User: The target is a bacterial PPC domain-containing protein: MLSRVTEIKRIIMIRINPGDDILLGLRQAVKEHGVKNAVVMTGFGSVRHSHFHVVMSNDLPPAESYPKSAQPLDIVAVGGMIIDGRVHAHIDFSDERNGFGGHLEEGCLALTFTVVALADLGEVKLSNWDTFKQEAELR

The starting minibinder is: SRAAQQLMSDLEELADQYAQMMEKIEMALEAIAKNAGNPKKVKQYLKQIEQAIEHFAERVESFLKRLLQFLEDLAQ

Predicted structure:
């Protein structure tokens, strides 16, 4: 197990407008504000198009599935991190009966809006924490 | 401009996605070598390589569509 202590530098509020791509909008905000590392604190809104991926096997690398849909959905949560300026987020949706989601992909288009809050963590060393690298390589 | 900055950011992201694809391919090839006696596992890892390539191709296509739109807007 690896851990590092850091502090919240600031909170960045992001609004993604109707018709805009959620992941592209998050990437734009991260670049505009010079964010290196952050935690996604919360996110909500709705989509008119969704695209995400999920693991489908216990292998490394795991098999994956990449669902796409034009179904309107509520956004129940957005979670994840920014690591070395890269957005690595997961998104959770709801329809009338079910909750589902996964790794956020390009192609999630906001229906009403999407609002996301980031806690900027500054220069904490988290490089490659979201890769298959072994613990010794990350130290 | 804001549109040009977004395209430069998209290009940087595309480079990261290429590196991620290559890492997935490398790991899958290593897994194939380790599982050479198991045809079901080999077929599974080959499918993962195919998916990684197809996914990256979609990201390239998406980027090119946005680039072409930007160029069309400049021509007006």
């Amino acid at each position: 197990m690896l851990s590092r202590v850091t502090e919240i530098k600031r909170i960045i509020m992001i609004r993604i407008n109707p018709g805009d791509d959620i992941l592209l909008g998050l990437r734009q905000a991260v670049k505009e504000h010079g964010v290196k590392n952050a935690v996604v604190m919360t996110g909500f809104g709705s989509v008119r198009h969704s695209h995400f991926h999920v693991v489908m096997s216990n292998d490394l690398p795991p098999a994956e599935s990449y669902p796409k849909s034009a179904q309107p959905l509520d956004i129940v949560a957005v979670g994840g991190m920014i690591i070395d300026g890269r957005v690595h987020a997961h998104i959770d949706f709801s329809d009338e009966r079910n909750g589902f989601g996964g790794h956020l992909e390009e192609g999630c288009l906001a229906l009403t809006f999407t609002v996301v809050a980031l806690a900027d963590l500054g220069e904490v060393k988290l490089s490659n924490w979201d890769t298959f690298k072994q613990e010794a390589e990350l130290r | 401009s804001r549109a040009a900055q977004q395209l430069m950011s998209d290009l940087e992201e595309l480079a990261d996605q290429y590196a991620q694809m290559m890492e997935k391919i490398e790991m899958a090839l290593e897994a194939i070598a380790k599982n050479a006696g198991n045809p079901k596992k080999v077929k599974q890892y080959l499918k993962q390589i195919e998916q990684a390539i197809e996914h990256f191709a979609e990201r390239v296509e998406s980027f090119l569509k946005r680039l072409l739109q930007f160029l069309e807007d400049l021509a007006q």

All structures and binding outcomes here are computational estimates, and none has been measured.

In the first round, what does E58D/R66I do to the binder?

Expert: It is predicted to diminish binding. On the binder's second helix, E58 forms a salt bridge with target K68, while R66 bridges to target E106 and rests against L24. Aspartate has less reach and isoleucine has no charge, so both bridges may be at risk, but the variant cannot be placed reliably enough to tell. The starting sequence remains the working design.

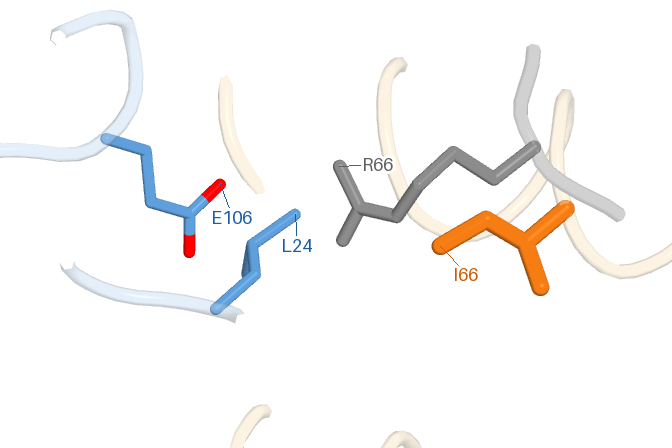
Binder substitution R66I is shown near L24 and E106, with the old side chain gray, the new one orange and target residues blue. The close-ups each come from a single predicted structure, whose polar contacts are dashed; the discussion ignores those that don't recur across predictions.

User: What about S9G/Q48R?

Expert: Predicted affinity increases greatly, and this becomes the working design. On the second helix, R48 keeps the glutamine's hydrogen bond to the backbone of target P61, lies along P62 and A63, and adds a salt bridge to D59. A long, positive side chain seems well suited to this acidic loop. On the first helix, S9 only grazes target K31, and G9 makes no lasting contact. Binder E23 and A28 also pick up contacts with target F132 and P61, respectively.

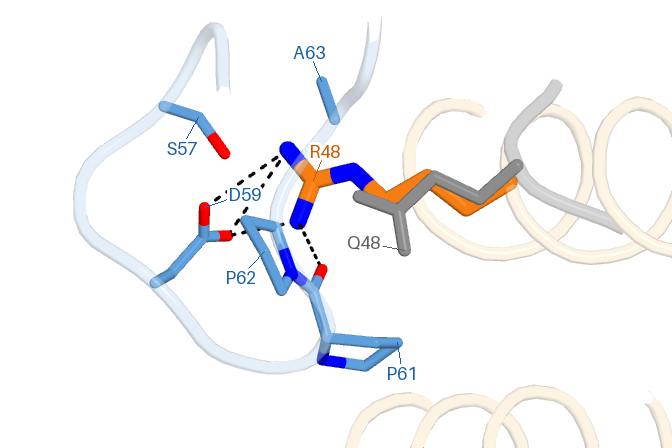
Q48R is shown with target S57, D59, P61, P62 and A63.

User: And Q6M/G9S?

Expert: Predicted binding is essentially unchanged, so the working design stays. M6 sits more snugly against target Q28 than glutamine does, and the restored S9 touches target K31, without evident benefit. This suggests that the previous gain owes more to R48 than to glycine.

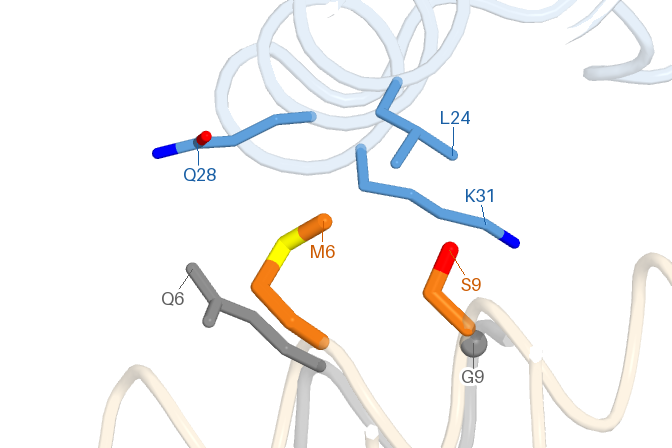
Q6M and G9S are shown with target L24, Q28 and K31.

User: How does E13R/E23Q fare?

Expert: It is expected to be a much weaker binder and is dropped. Both sites lie on the first helix. E13 forms a salt bridge with target R27, whereas R13 puts positive charge beside positive charge. Q23 still touches target F132 but loses the glutamate's hydrogen bond to that backbone and its contact with T131. Binder H55 also loses its hydrogen bond to target E105. Either substitution could be costly.

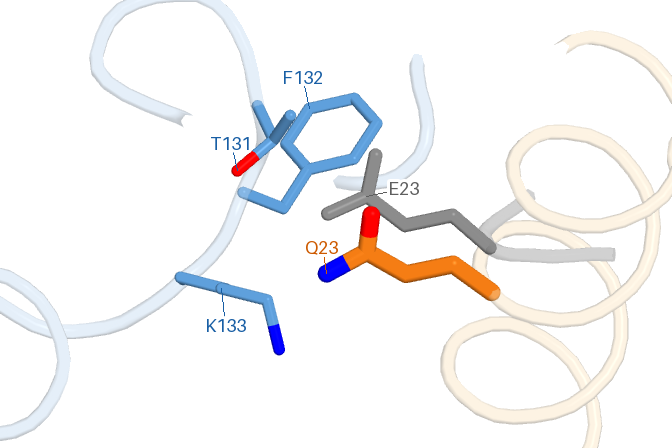
E23Q is shown with target T131, F132 and K133.

User: What happens with K24V/R48K?

Expert: The pair is predicted to weaken binding sharply and is not kept. Valine cannot reproduce the salt bridge from K24, on the first helix, to target E64. Lysine at binder position 48 keeps the charge but lacks arginine's broad hydrogen-bonding group, which may matter near target D59 and P61. No dependable bound structure emerges, so these explanations are tentative.

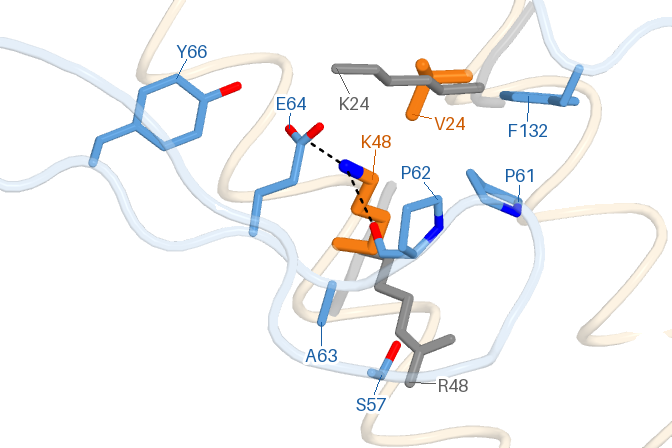
R48K and K24V are shown with target S57, P61, P62, A63, E64, Y66 and F132.

User: What does A28R/R59S do?

Expert: Predicted affinity decreases, so the working design stands. R28 keeps the alanine's contact with target P61 and adds a salt bridge to D59 and hydrogen bonds to the P61 and P62 backbone. However, S59 gives up the arginine's bridge to target E106, and binder Y45 and E23 lose hydrogen bonds to target D59 and F132. The new arginine may be displacing useful contacts as it makes its own.

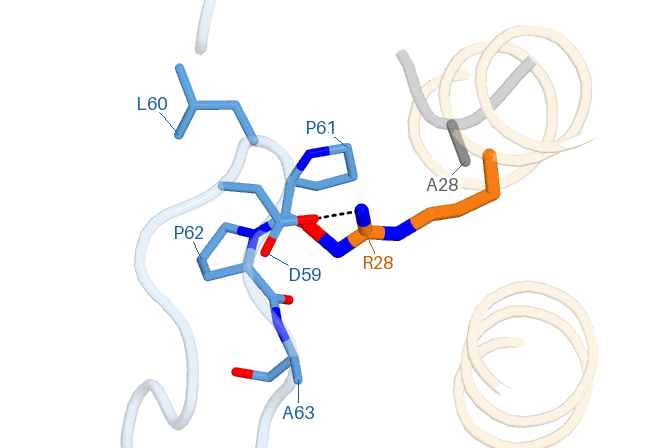
A28R is shown with target D59, L60, P61, P62 and A63.

User: And E13K/A31R?

Expert: This is predicted to diminish binding severely and is set aside. K13 replaces the acidic partner of target R27 with another positive charge, while R31 puts bulk where alanine just brushes target L60. Repulsion and crowding are both plausible, though the variant's placement is too uncertain to show either.

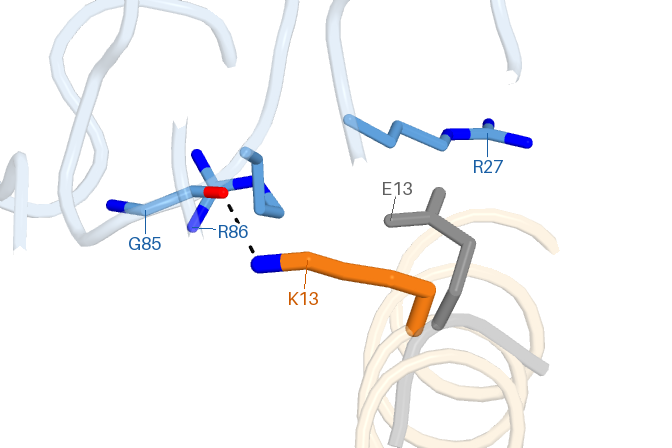
E13K is shown with target R27, G85 and R86.

User: How about Q17E/R48Q?

Expert: The result is expected to be a weaker binder, and it is not adopted. E17 turns a glancing contact with target R27 into a salt bridge. Q48 keeps the hydrogen bond to the target P61 backbone but loses the D59 bridge and the P62 contact. Binder A28 also parts from P61, and Y45 loses its hydrogen bond to D59. The new bridge apparently cannot make up for a looser hold on this loop.

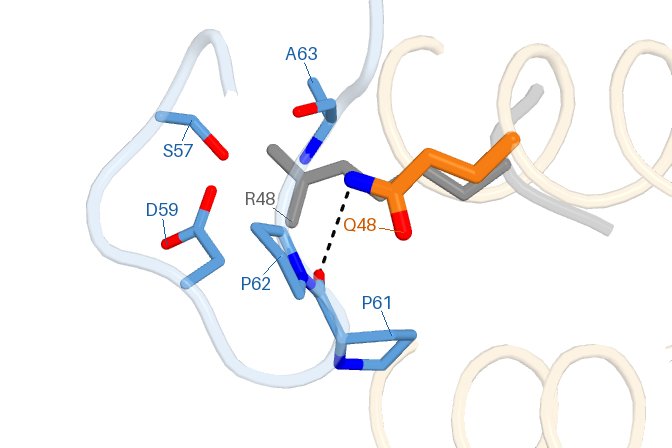
R48Q is shown with target S57, D59, P61, P62 and A63.

User: What comes of Q6M/A15E?

Expert: Predicted affinity stays about level, and neither substitution is carried forward. M6 again settles against target Q28, while binder position 15 has no persistent target contact as either alanine or glutamate. Closer contact with Q28 seems to add little.

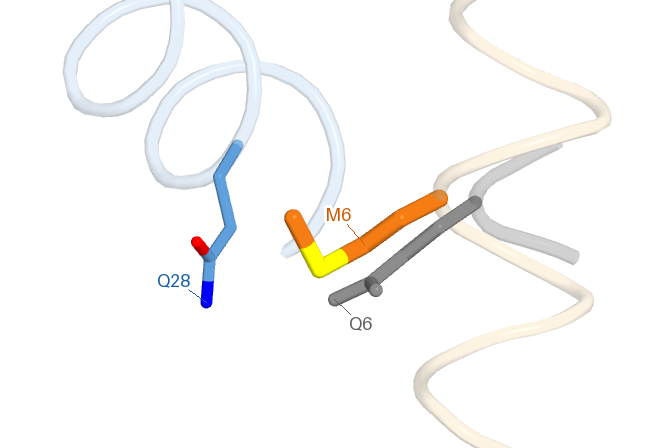
Q6M is shown with target Q28.

User: What about E13D/R59N?

Expert: It is predicted to boost binding and becomes the working design. The shorter D13 retains the salt bridge to target R27 and adds one to K31, so it serves both basic residues on that helix. N59 loses the bridge to target E106 and only skims it, while binder H55 gains contact with target E105. D13 is the likelier source of the gain, although the two are not tested separately.

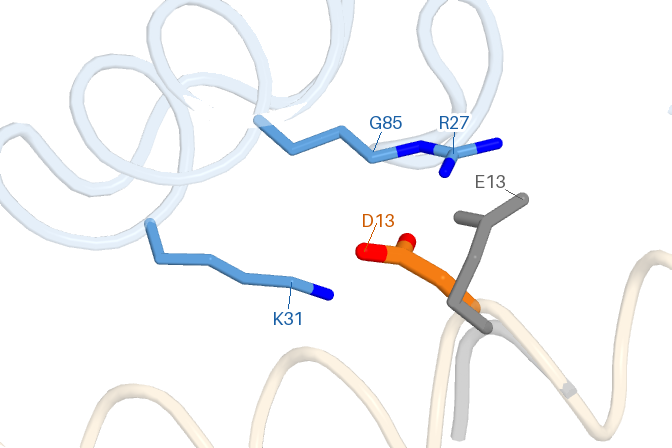
E13D is shown with target R27, K31 and G85.

User: How does Q17R/R48S turn out?

Expert: Predicted affinity falls steeply, and the pair is discarded. R17 brings positive charge close to target R27, which glutamine only grazes. S48 is too short to keep the arginine's bonds to target D59 and P61, and makes only faint contact with P62 and A63. Binder K41 and Q44 engage D59 while Y45 loses its hydrogen bond there, apparently a poor exchange.

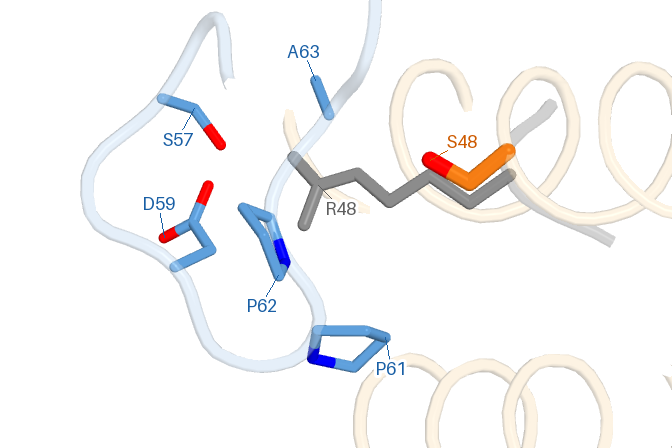
R48S is shown with target S57, D59, P61, P62 and A63.

User: And G9P/E23W?

Expert: That is expected to be a far weaker binder, so the working design is retained. W23 lies against target T131, F132 and K133 but loses the glutamate's hydrogen bond to the F132 backbone. P9 presses on target R27 and K31, more contact than glycine makes, yet proline tends to distort helices. Nearby salt bridges rearrange, with binder D13 losing target K31 and binder D10 gaining R27. Lost hydrogen bonding and helix strain may both contribute.

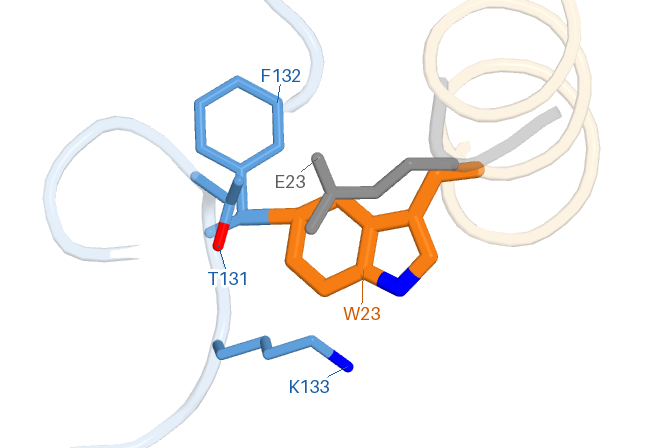
E23W is shown with target T131, F132 and K133.

User: What is the effect of K24Q/A31T?

Expert: It is predicted to weaken binding greatly and is left behind. Q24 loses the salt bridge to target E64 and offers only light contact with P61, E64 and F132 in return. T31, like alanine, hardly meets target L60, and binder Y45 fits less closely against target D59. The unreplaced bridge is a plausible cause, though threonine is also less favorable than alanine in a helix.

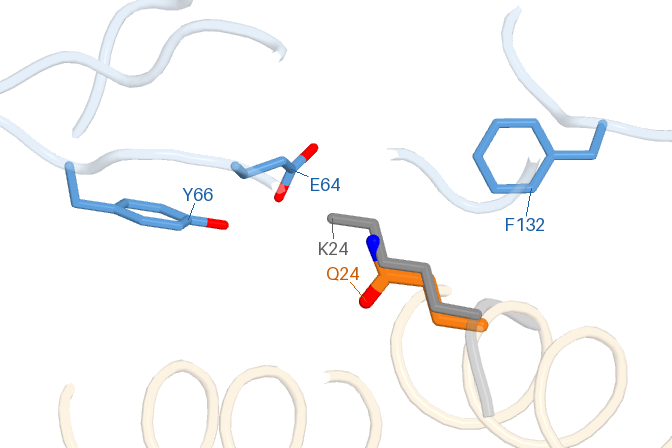
K24Q is shown with target E64, Y66 and F132.

User: What about E23K/R48Q?

Expert: Predicted affinity decreases markedly, and the working design stays. K23 loses the glutamate's contacts with target T131 and F132 and places its charge near the similarly charged K133. Q48 hydrogen-bonds to the target P61 and P62 backbone but gives up the D59 salt bridge. Binder K41 and Q44 take up D59, while M27 and A28 lose contact with target L60 and P61, respectively. Both substitutions probably hurt.

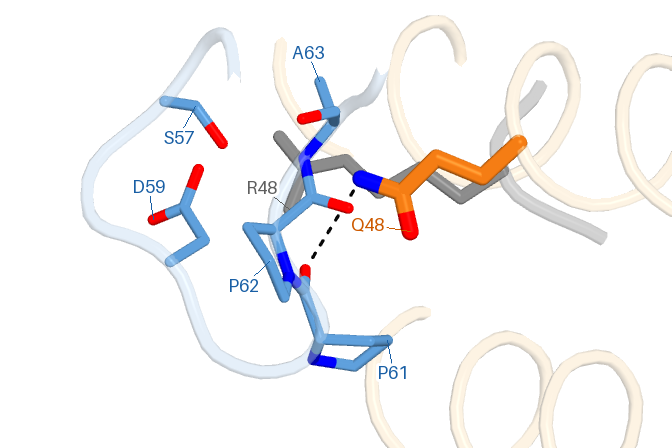
R48Q is shown with target S57, D59, P61, P62 and A63.

User: How does K24Y/L68Q do?

Expert: It is predicted to strengthen binding, making this the working design. Y24 gives up the salt bridge to target E64, but rests against P61 and hydrogen-bonds to the P62 backbone. Aromatic rings often fit well against proline, so tyrosine may supply a replacement for the bridge that valine and glutamine do not. Binder position 68 makes no sustained target contact as leucine or glutamine, though an indirect effect remains possible.

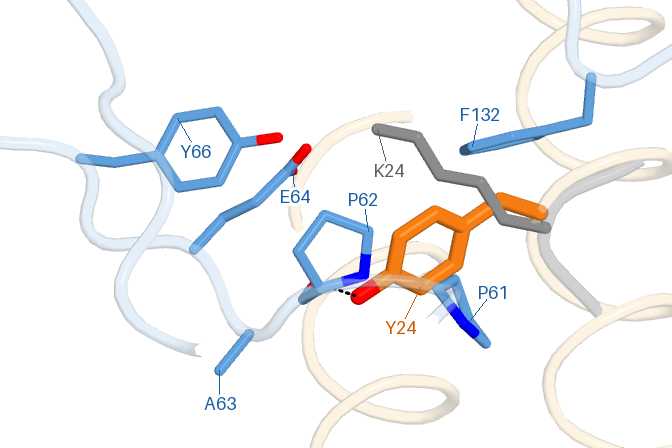
K24Y is shown with target P61, P62, A63, E64, Y66 and F132.

User: And Q20D/R66M?

Expert: This variant is expected to be a weaker binder and is not kept. M66 preserves the arginine's contact with target L24 but cannot form its salt bridge to E106. D20 loses the glutamine's faint contact with target R86 and forms no bridge despite its negative charge. The results suggest that nonpolar contact alone is insufficient at binder position 66.

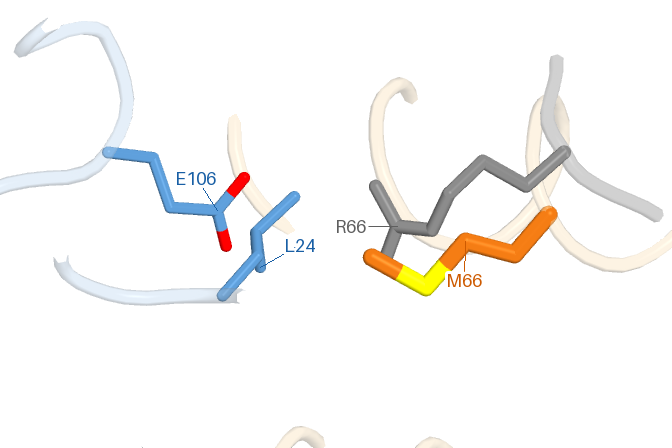
R66M is shown with target L24 and E106.

User: What does D16N/R66N give?

Expert: A large drop in predicted affinity, so the working design stands. N66 loses both the bridge to target E106 and the L24 contact that methionine retains. N16 still lies against target R86, but without aspartate's complementary charge. Either change could explain why the decline is steeper than in the previous round.

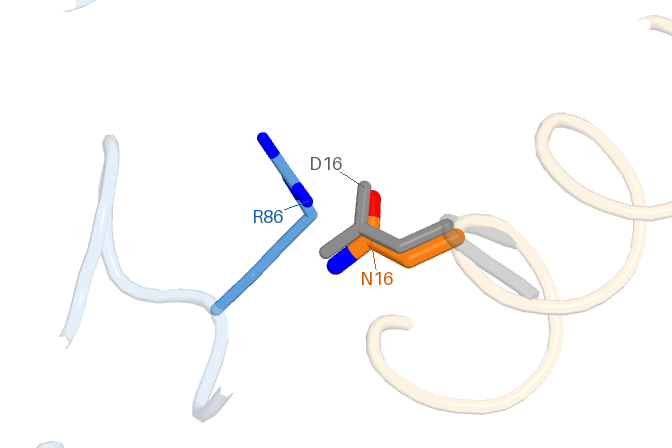
D16N is shown with target R86.

User: What about E23V/Y45R?

Expert: It is predicted to diminish binding and is not adopted. V23 scarcely reaches target F132, losing the glutamate's contact with T131 and its hydrogen bonds to the F132 and K133 backbone. On the second helix, R45 forms a salt bridge with target D59, replacing tyrosine's hydrogen bond there and forfeiting its contact with P61. Once more, a new bridge does not appear to offset the losses.

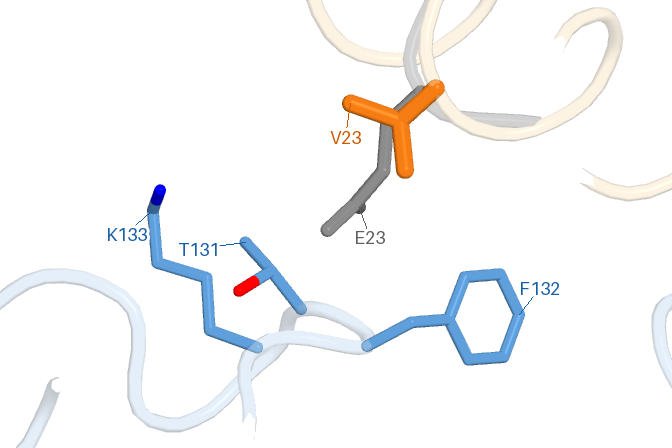
E23V is shown with target T131, F132 and K133.

User: Which design comes out best, and what does this target want from a binder?

Expert: The best carries S9G/E13D/K24Y/Q48R/R59N/L68Q. It is predicted to bind far more strongly than the starting design, with a confidently modelled interface.

Its sequence is: SRAAQQLMGDLEDLADQYAQMMEYIEMALEAIAKNAGNPKKVKQYLKRIEQAIEHFAENVESFLKRLQQFLEDLAQ

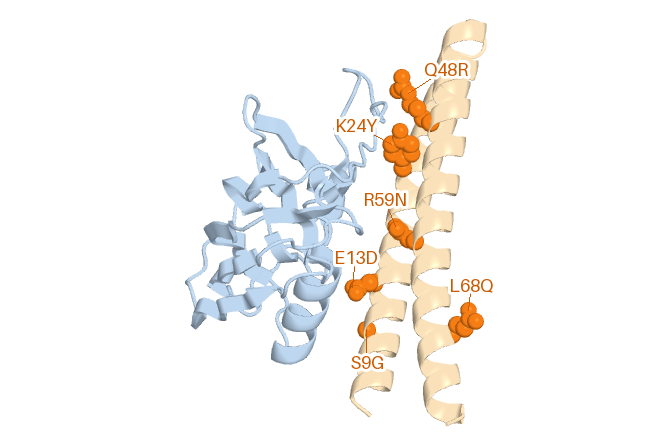
The whole final complex is shown with the target pale blue, the binder pale orange and side chains that differ from the start as orange spheres.

The predictions favor a close hold on the target loop from D59 to E64. Binder position 48 does best with arginine, which combines a D59 salt bridge with backbone hydrogen bonding. Around it, binder Y24, M27, A28 and Y45 enclose target P61, with the tyrosines also contributing hydrogen bonds.

Elsewhere, they favor an acidic residue at binder position 13 for target R27 and K31, with aspartate reaching both, and glutamate at 23 for the F132 and K133 backbone. Arginine at 66 suits both target L24 and E106. Binder D16 and E58, facing target R86 and K68, also seem worth keeping. Since every substitution is tested in a pair, these individual preferences are inferences.

The predictions argue against positive charge at binder positions 13, 17 and 23, proline in the first helix, and shorter side chains at 48 or 66. They also disfavor adding a salt bridge at the expense of established contacts with the target's loops.